# Reading a Protease Surface One Mutation at a Time

The surface covered by this binder is the exposed face of a β-sheet, bordered by a helix. It offers greasy side chains, strand backbone free to hydrogen-bond, and several positive charges. It belongs to the target, Membrane-associated Zn-dependent protease 1 from Pseudomonas, possibly shown here as a single domain. The binder is a 94-residue helical miniprotein.

Target sequence: MRKKSLSCLAGVALAFGYSMSSSAAPELHLNFHMGGSSGGQSFVGGTLINSGDAPVAHGYVVVTLLDAQCHPLKSVLEHFANIPAGEKLGFRVPINGALKRYRLASVKGFDAEGFEVMAVDDNAELLKGREPADREYCAKAREAVVQRE

Starting binder sequence: GSSASLSPQYRQLKDALKRFGGSPDSIDELEDILKLLVGGPPDDEELFELGKQLFDAIQELIDAAPKDAEKRAAAIARARAVIAQIREVLRERQ

Folding the sequences together gives this model.
Amino acid sequence: MRKKSLSCLAGVALAFGYSMSSSAAPELHLNFHMGGSSGGQSFVGGTLINSGDAPVAHGYVVVTLLDAQCHPLKSVLEHFANIPAGEKLGFRVPINGALKRYRLASVKGFDAEGFEVMAVDDNAELLKGREPADREYCAKAREAVVQRE
Amino acid sequence: GSSASLSPQYRQLKDALKRFGGSPDSIDELEDILKLLVGGPPDDEELFELGKQLFDAIQELIDAAPKDAEKRAAAIARARAVIAQIREVLRERQ
Repeated sequence: MRKKSLSCLAGVALAFGYSMSSSAAPELHLNFHMGGSSGGQSFVGGTLINSGDAPVAHGYVVVTLLDAQCHPLKSVLEHFANIPAGEKLGFRVPINGALKRYRLASVKGFDAEGFEVMAVDDNAELLKGREPADREYCAKAREAVVQRE
Repeated sequence: GSSASLSPQYRQLKDALKRFGGSPDSIDELEDILKLLVGGPPDDEELFELGKQLFDAIQELIDAAPKDAEKRAAAIARARAVIAQIREVLRERQ
């Protein structure tokens, strides 16, 4: 029966190892985005950064296109694959026809198990601070159309 | 103007430019360029790639250890060089 008392020590060791904190997590950043054109092809492009210590297995970017009067036209989704821990990924959402204005409506990432990862828009404060000017621009653009008609 | 439109990360770059001897005009220009680029209207590939390079330099500065003066100085130098190139592109379009 002396060998049976050693099972308590094995249980303690397993419990001790089990209490390690989980530190491996992805963290997705929308770092940069801008409208562009290459070879006559309009796009919305930018940079995604995984600043975490686990991979982002896949995800998508959603761009809402706006006309010159800021009316929503449609949304375009572009999928991205694996962003390893600590790495960057450039993305380009191709746009058919003229790109006037846009909003980057959503960025989502998922880990290998399919859970949504933490996502941060690095430009949220910049864009929030610009909102009053953007609203004024759009109101003036809409007024200009009405006056021409 | 708006004074608090930048993320905490970009605030760190602004403070680093001040300490590294950046002029007040270059700091205001950085903020104006960031506001122009992010979510900006369609532009050519040259300005898009320069914008990406500027944001890469900002991220390098944010990621650098506080005491790693070499990495910080390299990131600041890159940001200044890219700002100068963006300025030239914008001037050529006028």

In the starting model, binder helix 3 lay across target residues Phe32, Met34, Phe43, Gly45 and Gly46. Its acidic residues Glu45 and Glu49 faced target Arg92, and Asp56 faced target Lys88. The loop before that helix, binder residues 38 to 44, ran beside the target strand from His33 to Ser37 and reached the target helix around Leu126 and Arg130.

Structures and outcomes alike were computed: designs were ranked by how good their interfaces looked in predicted models, and nothing was measured. Each candidate below was compared with the working design, meaning the best one so far.

## 1. Tyr10Glu, Phe48Met and Phe55Ile

The first candidate combined Tyr10Glu in helix 1 with Phe48Met and Phe55Ile in helix 3. Together the mutations were computed to be strongly unfavorable, so the starting design remained the working design. Phe48 had covered target Phe32, Phe43, Gly45 and Gly46, while Phe55 had rested on Phe32; Tyr10 had no lasting contact. No new contacts could be read reliably from the model. Losing two aromatic rings from a greasy surface may have hurt, but the three effects cannot be separated.

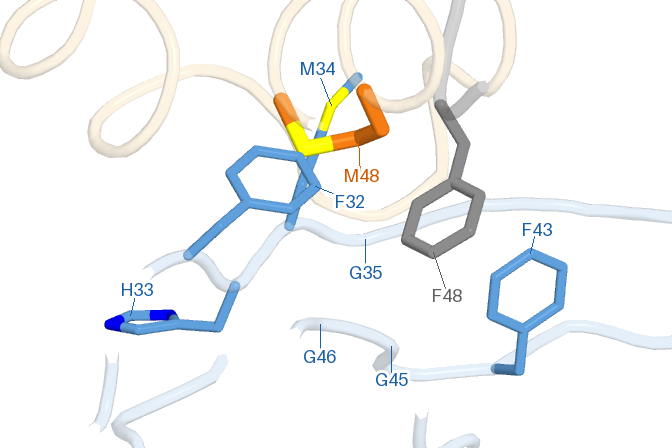
Close-up of Phe48Met laid onto the earlier pose, with the old side chain gray, the new one orange and target residues blue, including Phe32, Phe43 and Gly45. Throughout, dashed lines are the polar contacts of just the one model drawn; the discussion ignores those that don't recur across predictions.

## 2. Gly39Glu and Phe48Asn

Next came Gly39Glu in the loop and Phe48Asn in helix 3. Predicted binding was weaker, and the working design stayed unchanged. Gly39 had paired backbone to backbone with target His33, and Phe48 had filled the patch around Phe32 and Phe43. The variant's own placement was too uncertain to interpret. Polar asparagine is probably a poor substitute for a ring on that patch, though Gly39Glu may share the blame.

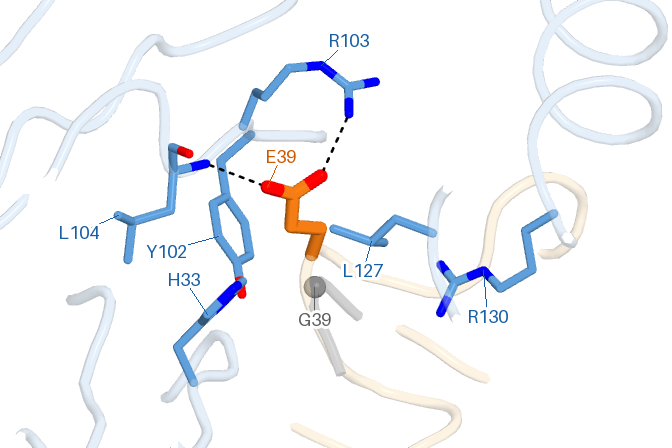
Close-up of Gly39Glu near target residues His33, Tyr102, Leu127 and Arg130.

## 3. Leu47Phe and Phe48Ile

This candidate changed two neighbors in helix 3, Leu47Phe and Phe48Ile. The modelled interaction got weaker, and neither mutation was kept. Leu47 had sat against target Met34, beside the patch covered by Phe48. No dependable contacts emerged for the replacements. Both new residues are hydrophobic, so greasiness alone was evidently not enough; a change of size and shape at two adjacent sites is a plausible cause.

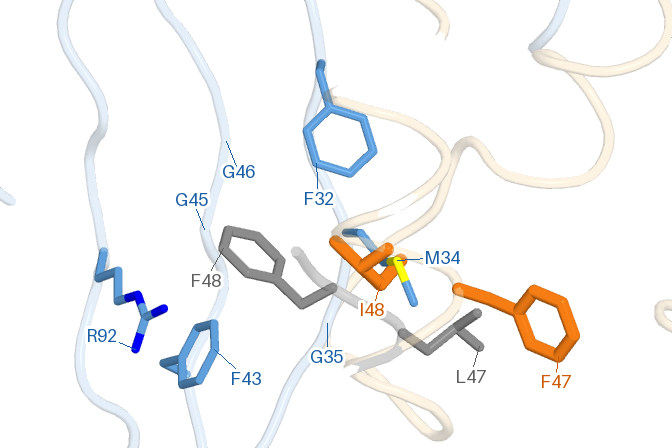
Close-up of Leu47Phe and Phe48Ile laid onto the earlier pose, near target residues Phe32, Met34, Phe43 and Arg92.

## 4. Phe48Thr

Here Phe48Thr was tried alone. It was predicted to be harmful, and the working design kept its phenylalanine. This is the cleanest test of the position, because nothing else changed. Phe48 had packed against target Phe32, Phe43, Gly45 and Gly46, whereas the threonine model gave no trustworthy contacts. Threonine is smaller, more polar and not aromatic, so it likely covers this patch less well.

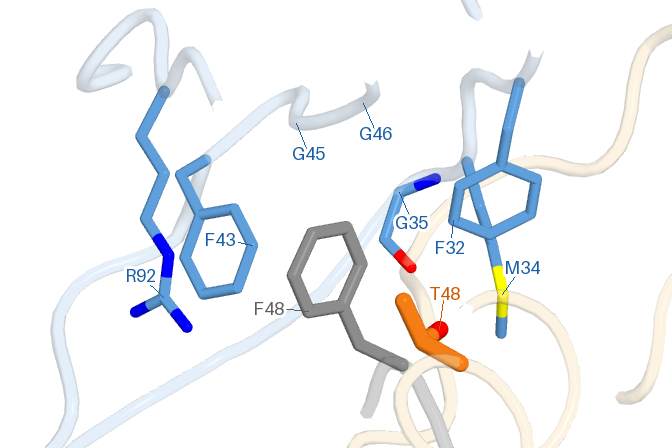
Close-up of Phe48Thr laid onto the earlier pose, near target residues Phe32, Phe43, Gly45 and Gly46.

## 5. Pro41Leu and Gln59Leu

Two leucines were introduced, Pro41Leu in the loop and Gln59Leu toward the far end of helix 3. The pair was expected to reduce affinity and was set aside. Gln59 had hydrogen-bonded to target Asn31 and packed against Ile49; Pro41 had only grazed Gly35 and Lys100. The new interface could not be resolved with confidence. A leucine side chain cannot form hydrogen bonds, which may explain part of the loss, although Pro41Leu was not tested separately.

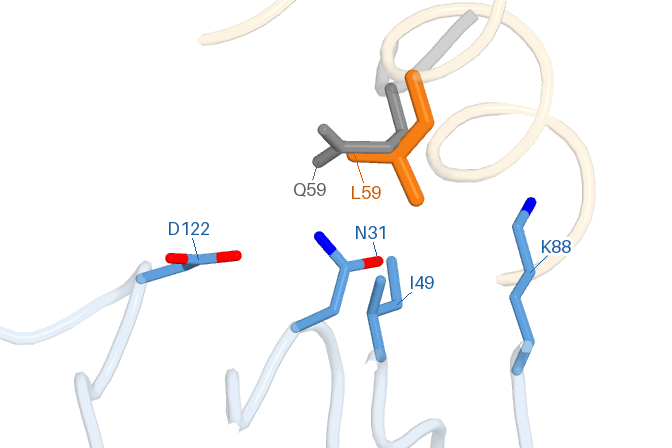
Close-up of Gln59Leu laid onto the earlier pose, near target residues Asn31, Ile49, Lys88 and Asp122.

## 6. Phe55Thr

The sixth candidate carried only Phe55Thr, in helix 3. Predicted binding was much weaker, so Phe55 stayed. Its ring had rested on target Phe32, and no reliable replacement contact was seen for threonine. With a single mutation, the large drop can be assigned to this position. The likely reason is the exchange of a large aromatic side chain for a small, partly polar one opposite another aromatic.

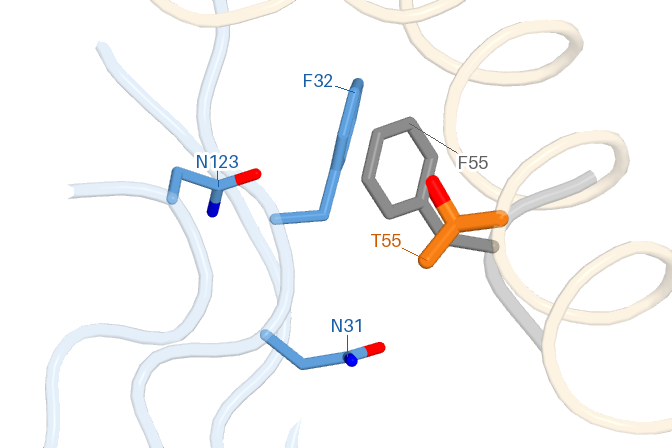
Close-up of Phe55Thr near target residues Asn31, Phe32 and Asn123.

## 7. Ala4Asp

Ala4Asp placed a negative charge in helix 1. On its own, it was computed to be unfavorable, and alanine was retained. Ala4 had made no lasting contact with the target, and the variant's model was too unsure to show a new one. The contacts therefore do not explain this result.

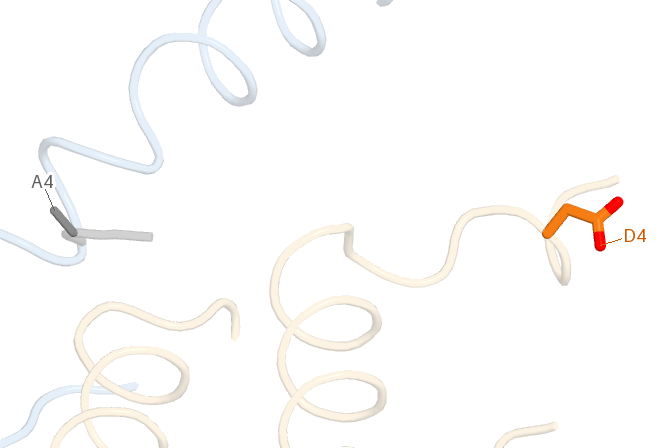
Close-up of Ala4Asp laid onto the earlier pose, with no target residue close enough to be drawn.

## 8. Gly39Leu and Glu45Ser

Gly39Leu in the loop was joined by Glu45Ser at the start of helix 3. The modelled interaction got much weaker, and both original residues were kept. Gly39 had paired with the backbone of target His33. Glu45 had done more: a salt bridge with Arg92, a hydrogen bond to Ser38 and backbone pairing with Ser37. None of this could be traced reliably in the variant. Serine carries no charge to offer Arg92, a probable cost, but Gly39Leu changed at the same time.

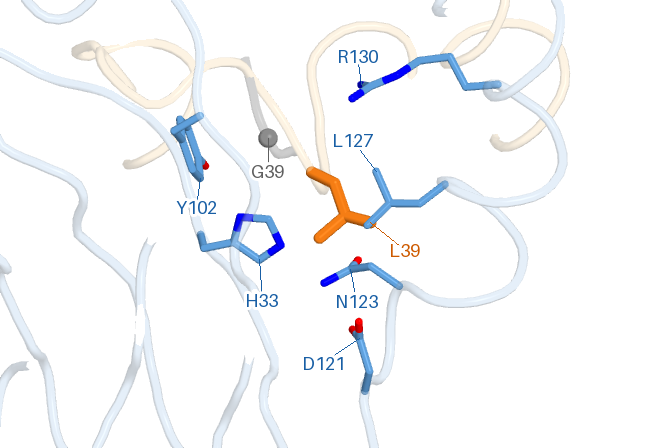
Close-up of Gly39Leu laid onto the earlier pose, near target residues His33, Tyr102, Leu127 and Arg130.

## 9. Tyr10Glu

Tyr10Glu returned, this time alone. It was predicted to be harmful in this setting, and the tyrosine remained. Tyr10 had no steady contact with the target in the working design, and the glutamate model offered no dependable view of what had changed. The position clearly mattered to the prediction here, but the contacts do not say why.

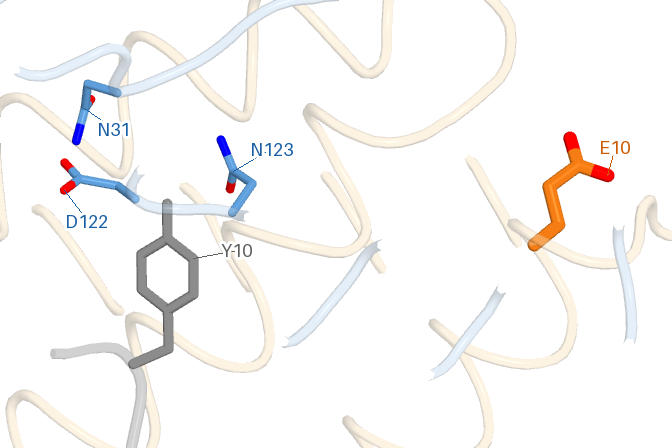
Close-up of Tyr10Glu laid onto the earlier pose, near target residues Asn31, Asp122 and Asn123.

## 10. Leu6Arg and Gly39Ile

Leu6Arg in helix 1 was paired with Gly39Ile in the loop. Predicted binding was weaker, leaving the working design as it was. Leu6 had only grazed target Glu125, while Gly39 had joined backbone to backbone with His33. The variant again gave no trustworthy contacts. Glutamate, leucine and isoleucine had now all fared badly at position 39, always alongside another mutation. One shared explanation is that any side chain there takes up room that glycine leaves free.

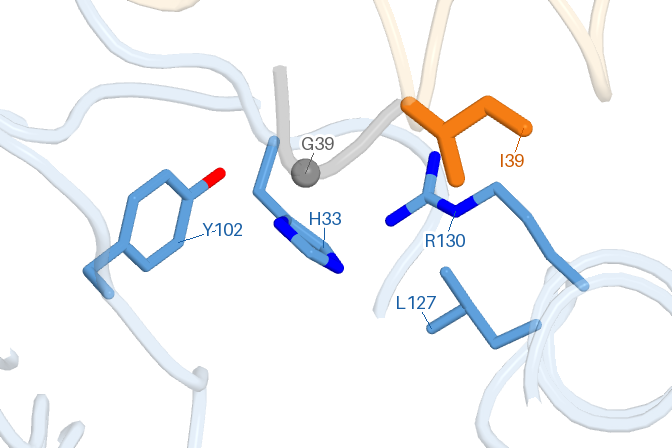
Close-up of Gly39Ile laid onto the earlier pose, near target residues His33, Tyr102, Leu127 and Arg130.

## 11. Asp43Val and Glu49Asn

This candidate joined Asp43Val in the loop to Glu49Asn in helix 3. Together they were computed to be strongly favorable, and both were carried into a new working design. Val43 kept the backbone pairing with target Gly35 and Ser37. Asn49 gave up the salt bridge that Glu49 had made with Arg92, though Glu45 still faced that arginine. Elsewhere, the backbone of Gly39 gained a hydrogen bond to Tyr102. Uncharged valine may suit the neighborhood of Met34 better than aspartate, but the two mutations' shares are unknown.

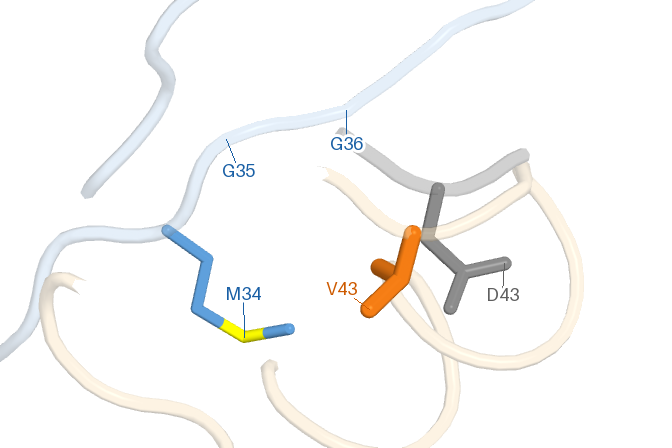
Close-up of Asp43Val near target residues Met34, Gly35 and Gly36.

## 12. Gln12Glu, Val38Ile and Gly51Ile

Three mutations arrived together: Gln12Glu in helix 1, Val38Ile in the loop and Gly51Ile in helix 3. They were expected to enhance affinity, and all three joined the working design. Ile38 still packed on target His33, Asn123 and Leu127, and its backbone now paired with His33 while keeping its bond to Arg130. Ile51 packed on Phe32 and Met34, where glycine had scarcely reached. Position 12 made no lasting contact before or after. Added hydrophobic surface is the likeliest help, although Gly39 lost its pairing with His33 and the gain cannot be divided.

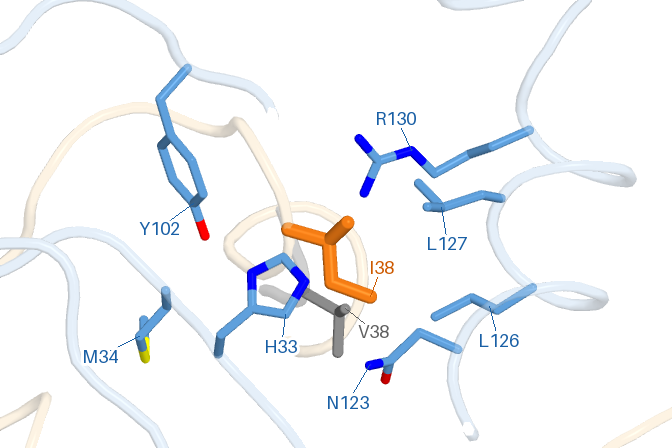
Close-up of Val38Ile near target residues His33, Asn123, Leu126, Leu127 and Arg130.

## 13. Pro41Asn and Glu45His

Pro41Asn in the loop was combined with Glu45His in helix 3. The pair was predicted to be harmful, and neither was adopted. His45 kept the backbone pairing with target Ser37 and the hydrogen bond to Ser38, but the salt bridge with Arg92 disappeared. Asn41 lost the light contact that proline had made with Gly35 and Lys100. The missing negative charge opposite Arg92 is a reasonable suspect, not an isolated cause.

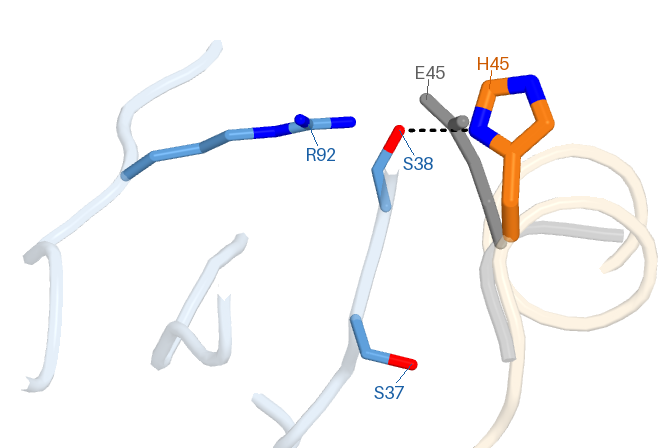
Close-up of Glu45His near target residues Ser37, Ser38 and Arg92.

## 14. Ile62Lys

Ile62Lys, near the end of helix 3, was tested alone. Predicted binding was stronger, and lysine entered the working design. Neither residue touched the target steadily. Elsewhere, the backbone of Lys35 gained a hydrogen bond to target Arg130, while Ser7 lost its contacts with Asp122 and Tyr10 lost a hydrogen bond to Asn123. That mixed exchange does not account for the improvement.

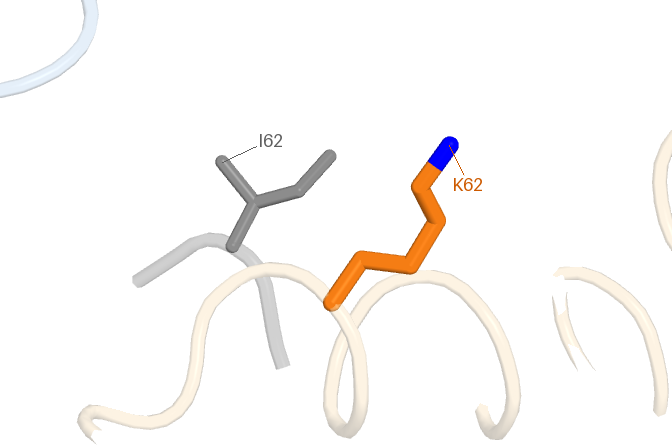
Close-up of Ile62Lys, with no target residue close enough to be drawn.

## 15. Asp44Pro and Lys52Phe

Asp44Pro, at the end of the loop, came with Lys52Phe in helix 3. The modelled interaction got stronger, and both were carried forward. Lys52 had merely skimmed target Gly46 and Thr47; Phe52 packed on Phe32, Met34 and Gly46. Position 44 stayed only lightly in touch with Ser37, and Phe48 gained contact with Gly35. An aromatic ring plausibly suits this greasy area better than a charged lysine, though the role of Pro44 was not isolated.

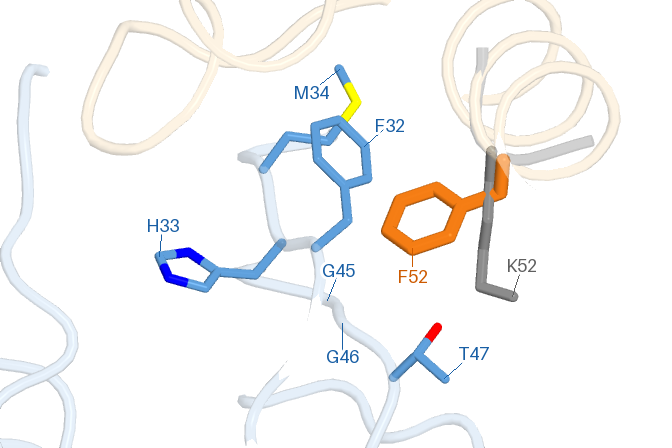
Close-up of Lys52Phe near target residues Phe32, Met34, Gly46 and Thr47.

## 16. Tyr10Glu and Val89Ile

The last candidate brought back Tyr10Glu, now with Val89Ile in helix 4. Together they were predicted to be harmless, with essentially no change, and the working design was left alone. None of the old or new side chains held a steady target contact, which is consistent with the flat result. Tyr10Glu had looked damaging in the starting design, so its predicted effect may depend on the surrounding sequence, unless Val89Ile offset it.

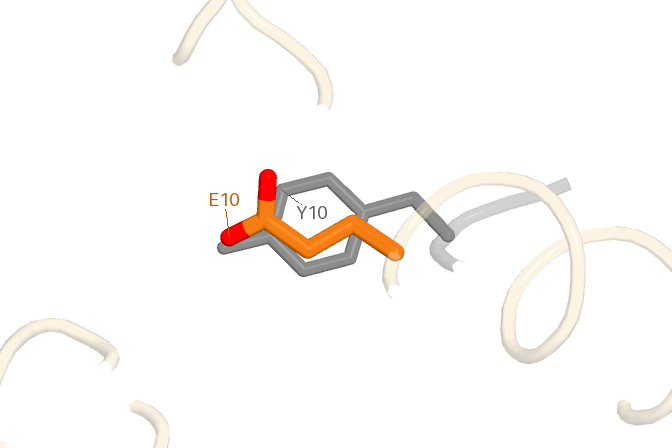
Close-up of Tyr10Glu, with no target residue close enough to be drawn.

## The best design and what this target wants

The best design overall was the one formed with Asp44Pro and Lys52Phe, and its predicted binding was far stronger than that of the start.

Final binder sequence: GSSASLSPQYRELKDALKRFGGSPDSIDELEDILKLLIGGPPVPEELFNLIFQLFDAIQELKDAAPKDAEKRAAAIARARAVIAQIREVLRERQ

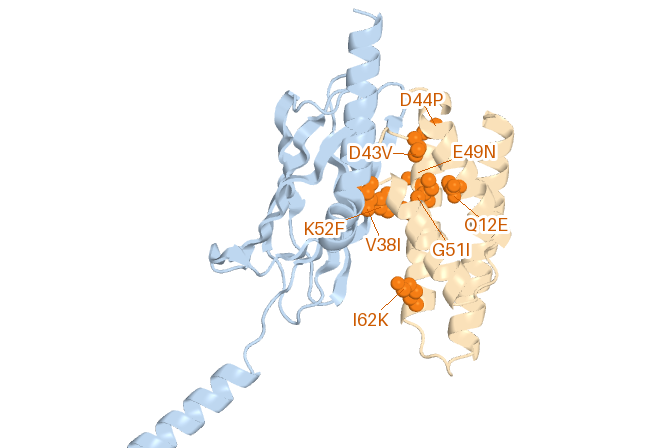
The whole final complex, with the target pale blue, the binder pale orange and the side chains that differ from the start shown as orange spheres.

The predictions favored a greasy, largely aromatic face on helix 3. Phe48 and Phe55 carried much of it, covering the target surface around Phe32, Met34 and Phe43. Threonine alone was unfavorable at either position, and every other replacement tried there also lost, though in company. Ile51 and Phe52 extended this face in winning combinations.

In the loop, position 39 favored glycine, while Ile38 and Val43 supplied hydrophobic contact and backbone hydrogen bonds along the target strand. Near target Arg92, the predictions favored keeping the negative charge of Glu45: serine and histidine both lost, each with a second mutation present. Asn49 was tolerated within a strongly favorable pair, so not every acid facing that arginine was needed. Asp56 formed a salt bridge with target Lys88 in the final model, but it was never varied.

The features to avoid are small or polar replacements for the phenylalanines at 48 and 55, side chains at position 39, and loss of the charge at 45. Positions away from the interface deserve caution too: Ala4Asp and Ile62Lys shifted the predictions in opposite directions without contacts to explain either.